Nanobody substitutions against a DJ-1/PfpI domain protein

A lone tryptophan sits on a helix in this binding site, among loops carrying both oily and charged side chains. The target is a DJ-1/PfpI domain-containing protein from Euteleostomi, and the binder is a 117-residue nanobody. All structures and binding outcomes here are computed predictions, with no assay behind them.

Target: MARKHLKPPVSAEEEDVEEEGVLPADRSAMLTLLHRCSRNFLTFSTIQAGNRSYYTTQMGKRVAVVLAGCGVYDGSEIHEASAVLVHLSRRGASVNMFAPNIDQMHVVNHLKGEPSEEKRNVLVESARLARGDIQDLSKLSVKDHDAVIFPGGFGAAKNLCTWAMQGKDCSVNDEVKATLQAFHGEGKPIGLCCISPVLAAKVYPDTTDTAAAINQLGCKHVSKGVSESHVDEKNKLVTTSAFMCKAPIHEIFDGIGAMVQDVLKLA

Starting nanobody: EVQLVESGGGLVQPGRSLTLSCAASGFTVGYAKMGWYRQAPGKQRELVAAIMLRATRYADSVKGRFTISRDNAKNSIYLQMNSLRPEDTALYYCAAYDLLTLEEEYWGQGTQVTVSS

Backbone model:
């Protein structure tokens, strides 16, 4: 799968730049691409590799990713968020990242597992994962996206809702609730990792029992392999256990990939 | 109600092994920083081992001899203590700090380990 680069002529327009992954595919291999780059490589990459005329420019779903901070104990889980982004990129999806502009409920010393007196903002911390390319969640429009994904981390239970302190009596952040309602109401899929399914269970109580949602997230969520996803076809909810399971990180990475693939299939 | 119940203590000869167990109820061990502490008579309570999600930590005096583990299905943690020494004689406590709420520590009643010939 390779990419590369070409002559600049007038075609140095933005669209040309954005589109030019084409060679990329699997996936195209895709584009296959890449690589890469030389005159021989360019000529080679225009050949459709065998029966794989993949790497078409017809992508690609537009996926919103909602972050809850940066760090497993007080924000989004860094490895889960990164895996979501990598898998979306490998499948040619475009990504827009969002987080609520609110105070972080906790700041946790990750080395010791203890609270810190420091104050942080969820959007500001999420920008560390997003490499600065992130917007206030209030700016997320369902019309501009085909799906939404919530990586895990305790920030989903602390910052996106109050489940960490109030359990079944929790309330979901208003902008998060509006986002879930908008995607569900338009029949657009929602992906959820790790502890994030509590958000959906609270917003749609008639689709999942609170106890059943907790069992999916707790120590009894062993009915699905860590490298797999679960699909609720009726509600277009796709979940994976991620770091709720003890497993090598690459198997967790693969499970998040399965969740991303199933989200994109439903979009 | 949170409860931590330790078991597995006893009298054992130097060089032998014991396994301590801590059964938790009222919370999920996977959401907590869990640990084993010990206190010998007249001494301060000290950390022996801790487990937090996928990370473990050990006191220098027990590294290589003791292993902490977690079983989510049984909602329990364990301390495998190998190559026991008289200096390991203490009352061993299970402790939990809920990383989700960050509100309080919980402690068990302790189980006695005595290493003596």
């Amino acid at each position: 799968m390779a990419r590369k680069h070409l002559k600049p002529p007038v075609s140095a327009e933005e669209e040309d730049v954005e589109e030019e992954g084409v060679l990329p595919a699997d996936r195209s291999a895709m584009l296959t691409l890449l690589h890469r780059c030389s005159r021989n490589f360019l000529t080679f990459s225009t050949i459709q590799a065998g029966n794989r005329s993949y790497y078409t420019t017809q992508m690609g779903k537009r996926v919103a990713v909602v972050l809850a901070g940066c760090g497993v104990y007080d924000g989004s889980e860094i490895h889960e968020a990164s895996a979501v982004l990598v898998h979306l990129s490998r499948r040619g999806a475009s990504v827009n990242m969002f987080a609520p502009n609110i105070d972080q409920m906790h700041v946790v010393n990750h080395l010791k597992g203890e609270p810190s007196e420091e104050k942080r903002n969820v959007l500001v911390e999420s920008a560390r994962l997003a490499r600065g390319d992130i917007q206030d969640l209030s700016k997320l429009s369902v019309k501009d996206h085909d799906a939404v994904i919530f990586p895990g981390g305790f920030g989903a239970a602390k910052n996106l809702c109050t489940w960490a302190m109030q359990g079944k009596d929790c309330s979901v952040n208003d902008e998060v609730k509006a986002t879930l309602q908008a995607f569900h109401g338009e029949g657009k899929p929602i992906g959820l990792c790790c502890i994030s399914p509590v958000l959906a269970a609270k917003v749609y109580p008639d689709t999942t029992d609170t106890a059943a949602a907790i069992n999916q997230l707790g120590c009894k969520h062993v009915s699905k392999g860590v490298s797999e996803s679960h699909v609720d076809e009726k509600n277009k909810l796709v979940t994976t256990s991620a770091f709720m399971c003890k497993a090598p990180i690459h198997e967790i990475f693969d499970g998040i990939g399965a969740m991303v693939q199933d989200v994109l299939k439903l979009a | 109600e949170v409860q931590l119940v330790e078991s597995g203590g006893g009298l054992v000869q130097p060089g032998r092994s014991l396994t301590l167990s801590c059964a938790a109820s009222g919370f999920t061990v996977g959401y907590a920083k869990m640990g084993w502490y010990r206190q010998a008579p007249g001494k301060q309570r000290e950390l022996v081992a801790a487990i937090m999600l996928r990370a473990t930590r050990y006191a220098d005096s027990v590294k290589g001899r003791f292993t902490i583990s977690r079983d989510n299905a049984k909602n329990s943690i364990y301390l495998q203590m190998n190559s026991l020494r008289p200096e390991d004689t203490a009352l061993y406590y299970c402790a939990a700090y809920d990383l989700l709420t960050l509100e309080e520590e919980y402690w068990g009643q302790g189980t006695q380990v005595t290493v003596s010939s």

Numbering runs sequentially along each chain, without an antibody scheme. Each mutant is built on, and compared with, the best design so far.

Problem: What does G30F do to binding?

Solution: Predicted binding is greatly enhanced, and the substitution stays. Glycine in the binder's first binding loop, CDR1, makes no lasting contact, whereas phenylalanine rests against target F243 and M244. The ring probably helps by covering this hydrophobic patch.

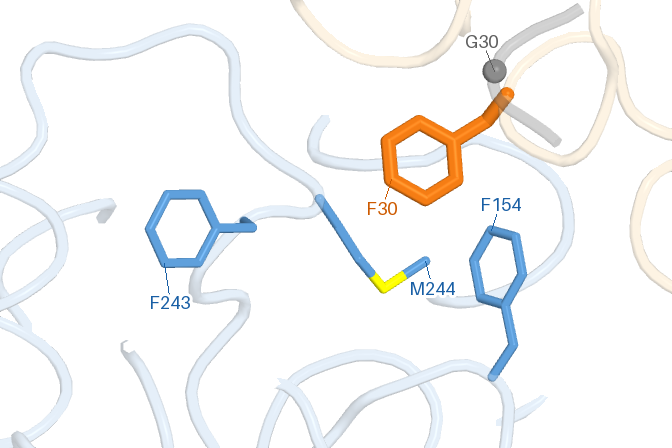
G30F beside target F154, F243 and M244, with the old residue gray, the new one orange and the target blue. Here and below, any dashes link polar atoms that lie close in one sampled model; the text goes by what most predictions agree on, which may be fewer bonds.

Problem: Is the R54H mutant a weaker or stronger partner?

Solution: Stronger, the prediction says, so it carries forward. In CDR2, arginine touches target F243 and hydrogen-bonds to the A247 backbone. Histidine bonds to the F243 backbone and lies against K246, suggesting that a compact polar ring suits this target loop.

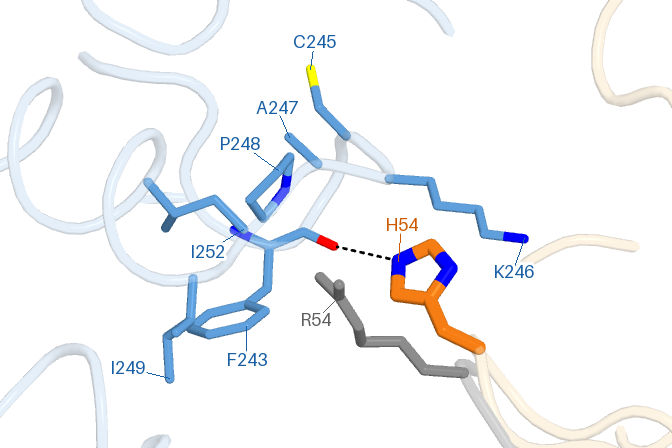
R54H with target F243, C245, K246 and A247.

Problem: K33L: keep or toss?

Solution: Toss; predicted binding worsens sharply. The CDR1 lysine forms a salt bridge with target E114 and a hydrogen bond to the K112 backbone. Leucine's side chain can do neither, which may be why the mutant cannot be placed reliably.

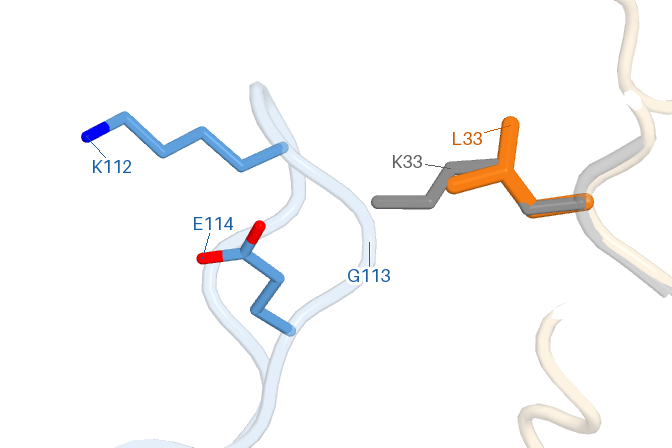
K33L laid onto the earlier pose, with target K112, G113 and E114.

Problem: Does Y97L tighten or loosen the complex?

Solution: Neither; modelled binding is about the same, and tyrosine stays. Its ring in CDR3 leans on target P115, while leucine only grazes G113 and P115. New contacts may compensate: binder H54 meets target C245, and the binder's T101 backbone hydrogen-bonds to target H106.

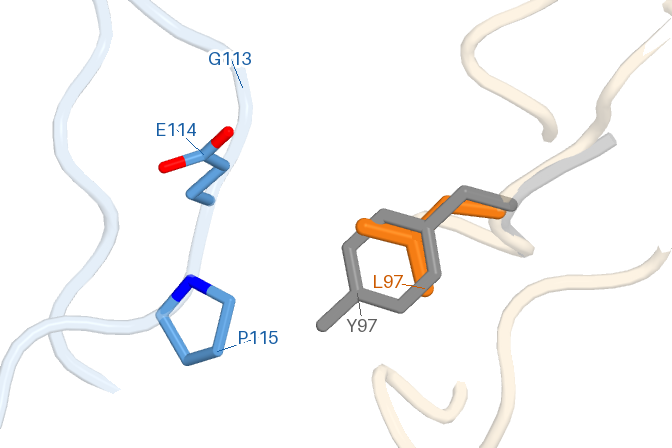
Y97L near target G113, E114 and P115.

Problem: Does binding survive L99M intact?

Solution: No, it is predicted to weaken, so leucine remains. Both CDR3 residues touch target Y73, G113 and F154 and make a backbone hydrogen bond to K158. However, binder K33 loses its salt bridge to target E114, and binder M52 leaves target K112. The longer methionine may unsettle its neighbors.

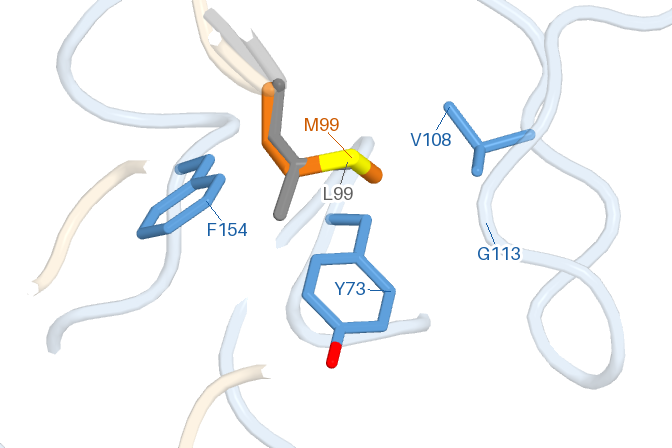
L99M among target Y73, V108, G113 and F154.

Problem: What is the binding consequence of K33T?

Solution: Greatly reduced binding in the model, so lysine stays. No dependable pose emerges. Threonine is polar but short and uncharged, suggesting that polarity cannot replace the reach and charge lysine offers target K112 and E114.

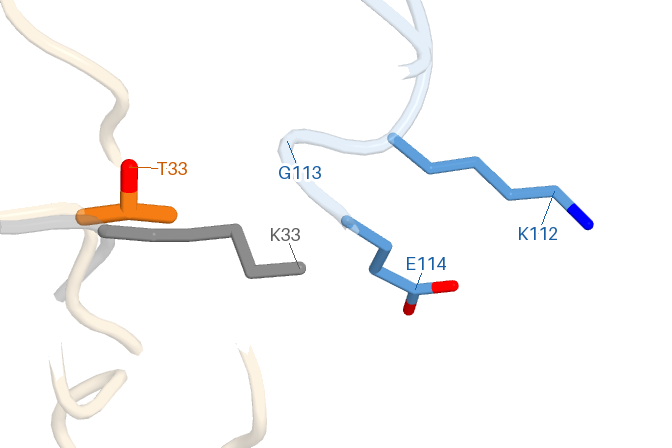
K33T laid onto the earlier pose, beside target K112, G113 and E114.

Problem: Do Y31R and L102I together make a weaker or stronger partner?

Solution: Much weaker, by prediction, and both are dropped. In CDR1, tyrosine contacts target F154, W163, I195 and M244, of which arginine keeps only F154. In CDR3, isoleucine preserves leucine's contacts with target H106 and P115. Binder H54 trades its hydrogen bond to target F243 for packing, binder R57 loses its bond to target L111, and binder T101 leaves target M165. Losing the aromatic ring is a plausible cause, but neither substitution is tested alone.

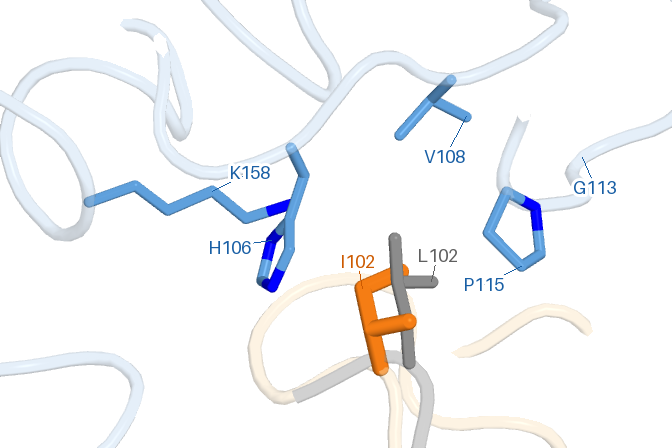
L102I with target H106, V108 and P115.

Problem: L102D: keep or toss, binding-wise?

Solution: Toss; computed binding is far worse. Leucine sits against target H106 and P115, while the aspartate mutant finds no convincing placement. A negative charge may be costly to bury here, close to target E114.

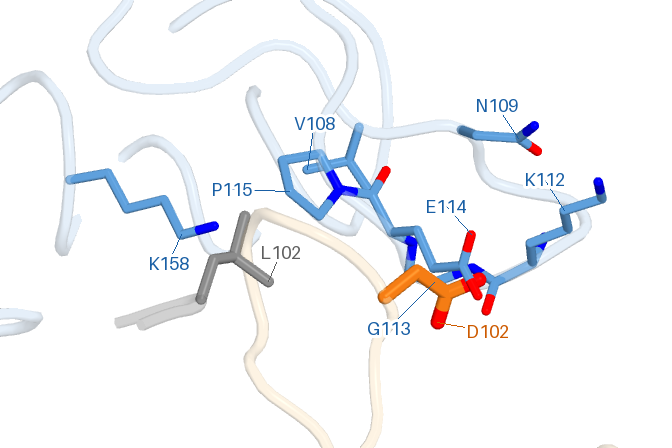
L102D laid onto the earlier pose, with target V108, E114 and P115.

Problem: In the model, does L102F tighten or loosen the complex?

Solution: Neither; predicted binding is roughly unchanged, and leucine stays. Phenylalanine keeps target H106 and P115 and also reaches V108 and E114. There seems to be room for the ring, but touching more surface brings no clear benefit.

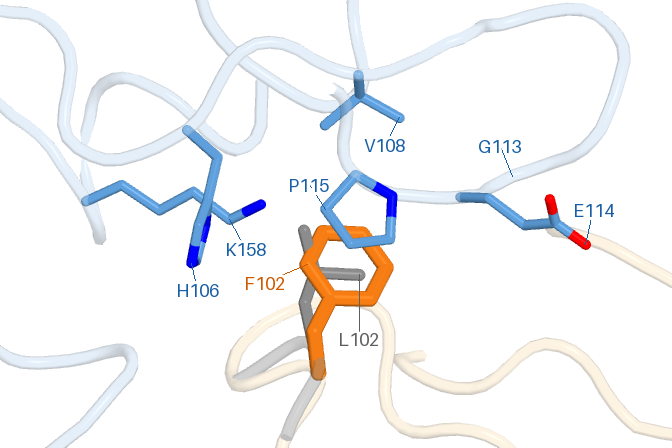
L102F beside target H106, V108, E114 and P115.

Problem: Does binding come through L53F intact?

Solution: No, it weakens greatly in the model, and the mutant is discarded. The CDR2 leucine nestles against target V72, Y73 and F154, while phenylalanine retains only F154. The pose shifts, and binder H54 and R57 lose their hydrogen bonds to the target backbone. The ring is probably too bulky for this spot.

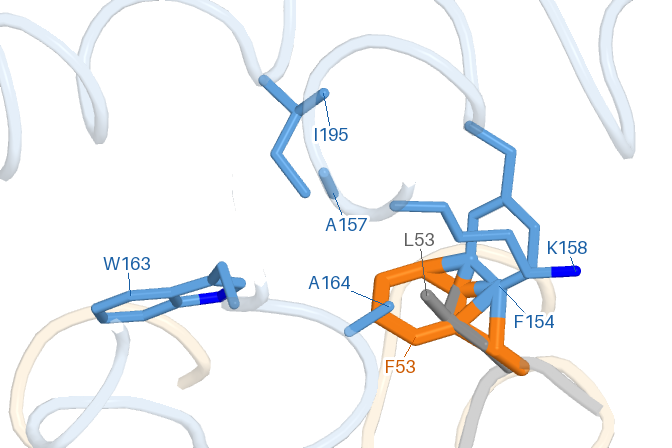
L53F with the old binder laid onto the new pose, showing target F154, K158 and W163.

Problem: How does F30R affect binding?

Solution: Predicted binding drops steeply, so phenylalanine remains. Both side chains touch target M244, though with arginine, binder L100 loses contact with target W163. As with the glycine comparison, the likely lesson is that this patch prefers a substantial hydrophobic partner.

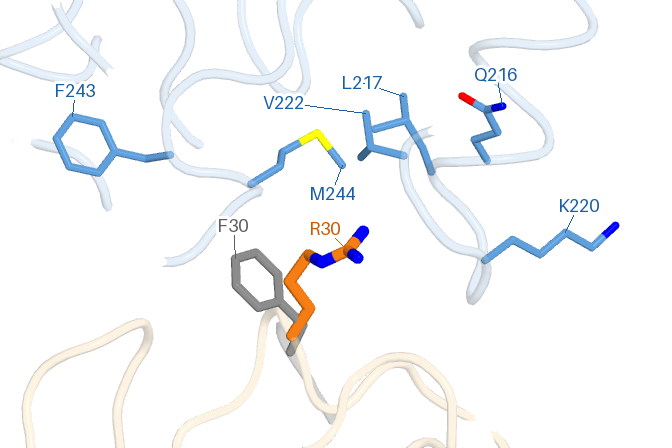
F30R near target L217, K220, F243 and M244.

Problem: Is the mutant with L100W and L102V a weaker or stronger partner?

Solution: Far weaker, the model suggests, and neither is kept. Binder L100 normally fits against target F154, W163 and A164, and binder L102 against target H106 and P115. The mutant has no trustworthy pose. Tryptophan may crowd the site or valine may fall short, but their effects cannot be separated.

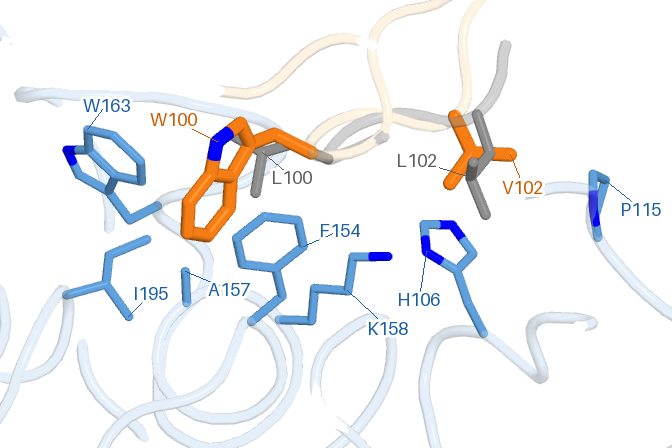
L100W and L102V laid onto the earlier pose, with target H106, P115, F154 and W163.

Problem: Keep or toss R57L?

Solution: Toss; binding is expected to be far worse. The CDR2 arginine lies along target L111 and hydrogen-bonds to its backbone. Leucine instead meets target I214 in a different pose, suggesting that the lost bond helps orient the nanobody.

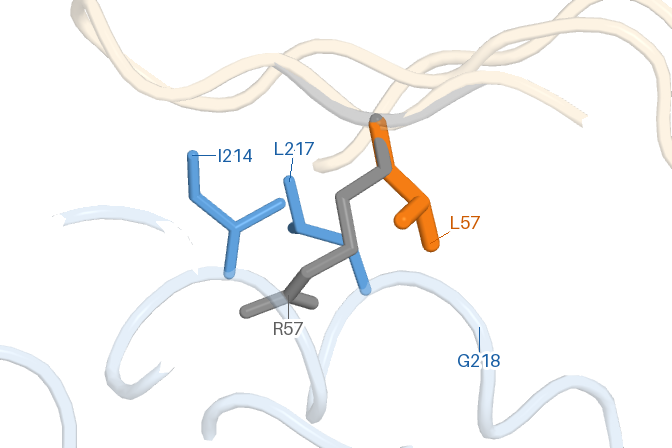
R57L with the old binder laid onto the new pose, showing target I214, L217 and G218.

Problem: Does L102H tighten or loosen the modelled complex?

Solution: It loosens the modelled complex greatly and is set aside. Leucine's packing against target H106 and P115 gives way to an uncertain placement. Size alone seems an unlikely cause, since phenylalanine fits, and the contacts leave this result unexplained.

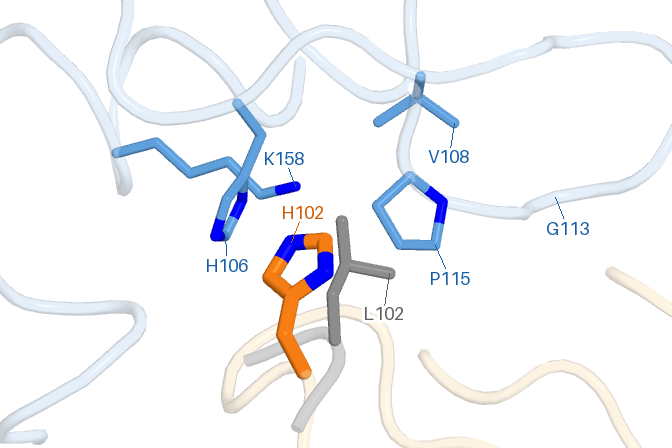
L102H laid onto the earlier pose, beside target H106, V108 and P115.

Problem: Does binding survive L102Q intact?

Solution: Yes, predicted binding is about the same, though leucine is retained. Glutamine touches target H106 and P115 just as leucine does, so this position apparently does not require a hydrophobic side chain.

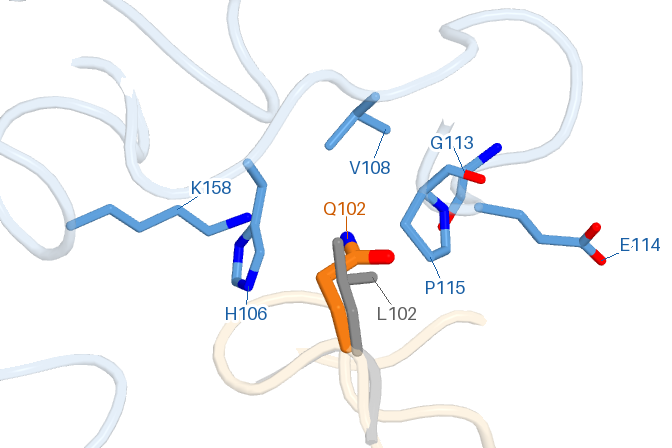
L102Q with target H106, V108, E114 and P115.

Problem: What do T28D and Y97R together mean for binding?

Solution: Predicted binding is enhanced, and both are kept. Binder position 28 has no lasting target contact before or after, and arginine at 97 rests on target P115 as tyrosine does. The pose shifts: binder K33 gains packing against target K112 and G113, binder H54 reaches target C245, and binder L53 leaves target V72. The gain may come from this reseating, but neither substitution can take the credit alone.

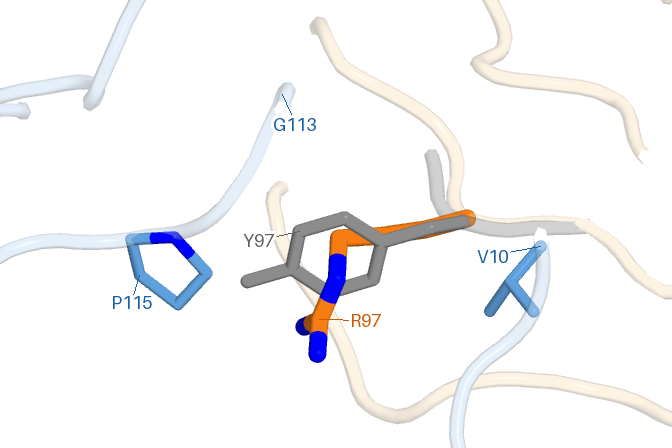
Y97R with the old binder laid onto the new pose, showing target V10, G113 and P115.

The best design overall carries T28D, G30F, R54H and Y97R. It is predicted to bind far better than the start, and its interface is modelled with confidence.

Final nanobody: EVQLVESGGGLVQPGRSLTLSCAASGFDVFYAKMGWYRQAPGKQRELVAAIMLHATRYADSVKGRFTISRDNAKNSIYLQMNSLRPEDTALYYCAARDLLTLEEEYWGQGTQVTVSS

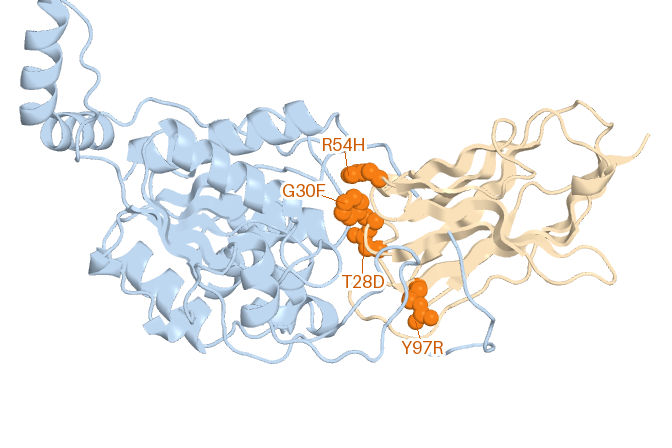
The whole final complex, with the target pale blue, the binder pale orange and side chains that differ from the start as orange spheres.

For this target, the predictions favor hydrophobic packing held in place by polar anchors. Binder F30 covers target M244, and binder Y31 meets target F154, W163 and I195. Leucines at binder positions 53, 99 and 100 gather around target F154. The favored anchors are lysine at 33 for target E114 and the K112 backbone, histidine at 54 for the target's F243 and C245 backbone, and arginine at 57 for its L111 backbone.

The predictions argue against removing the lysine or arginine anchor, putting arginine at binder position 30, or using phenylalanine at 53 or methionine at 99. Y31R and L100W are suspect, though tested only alongside other changes. Binder position 97 accepts varied side chains, while 102 is selective: leucine, phenylalanine and glutamine fare alike in the model, but aspartate and histidine are best avoided.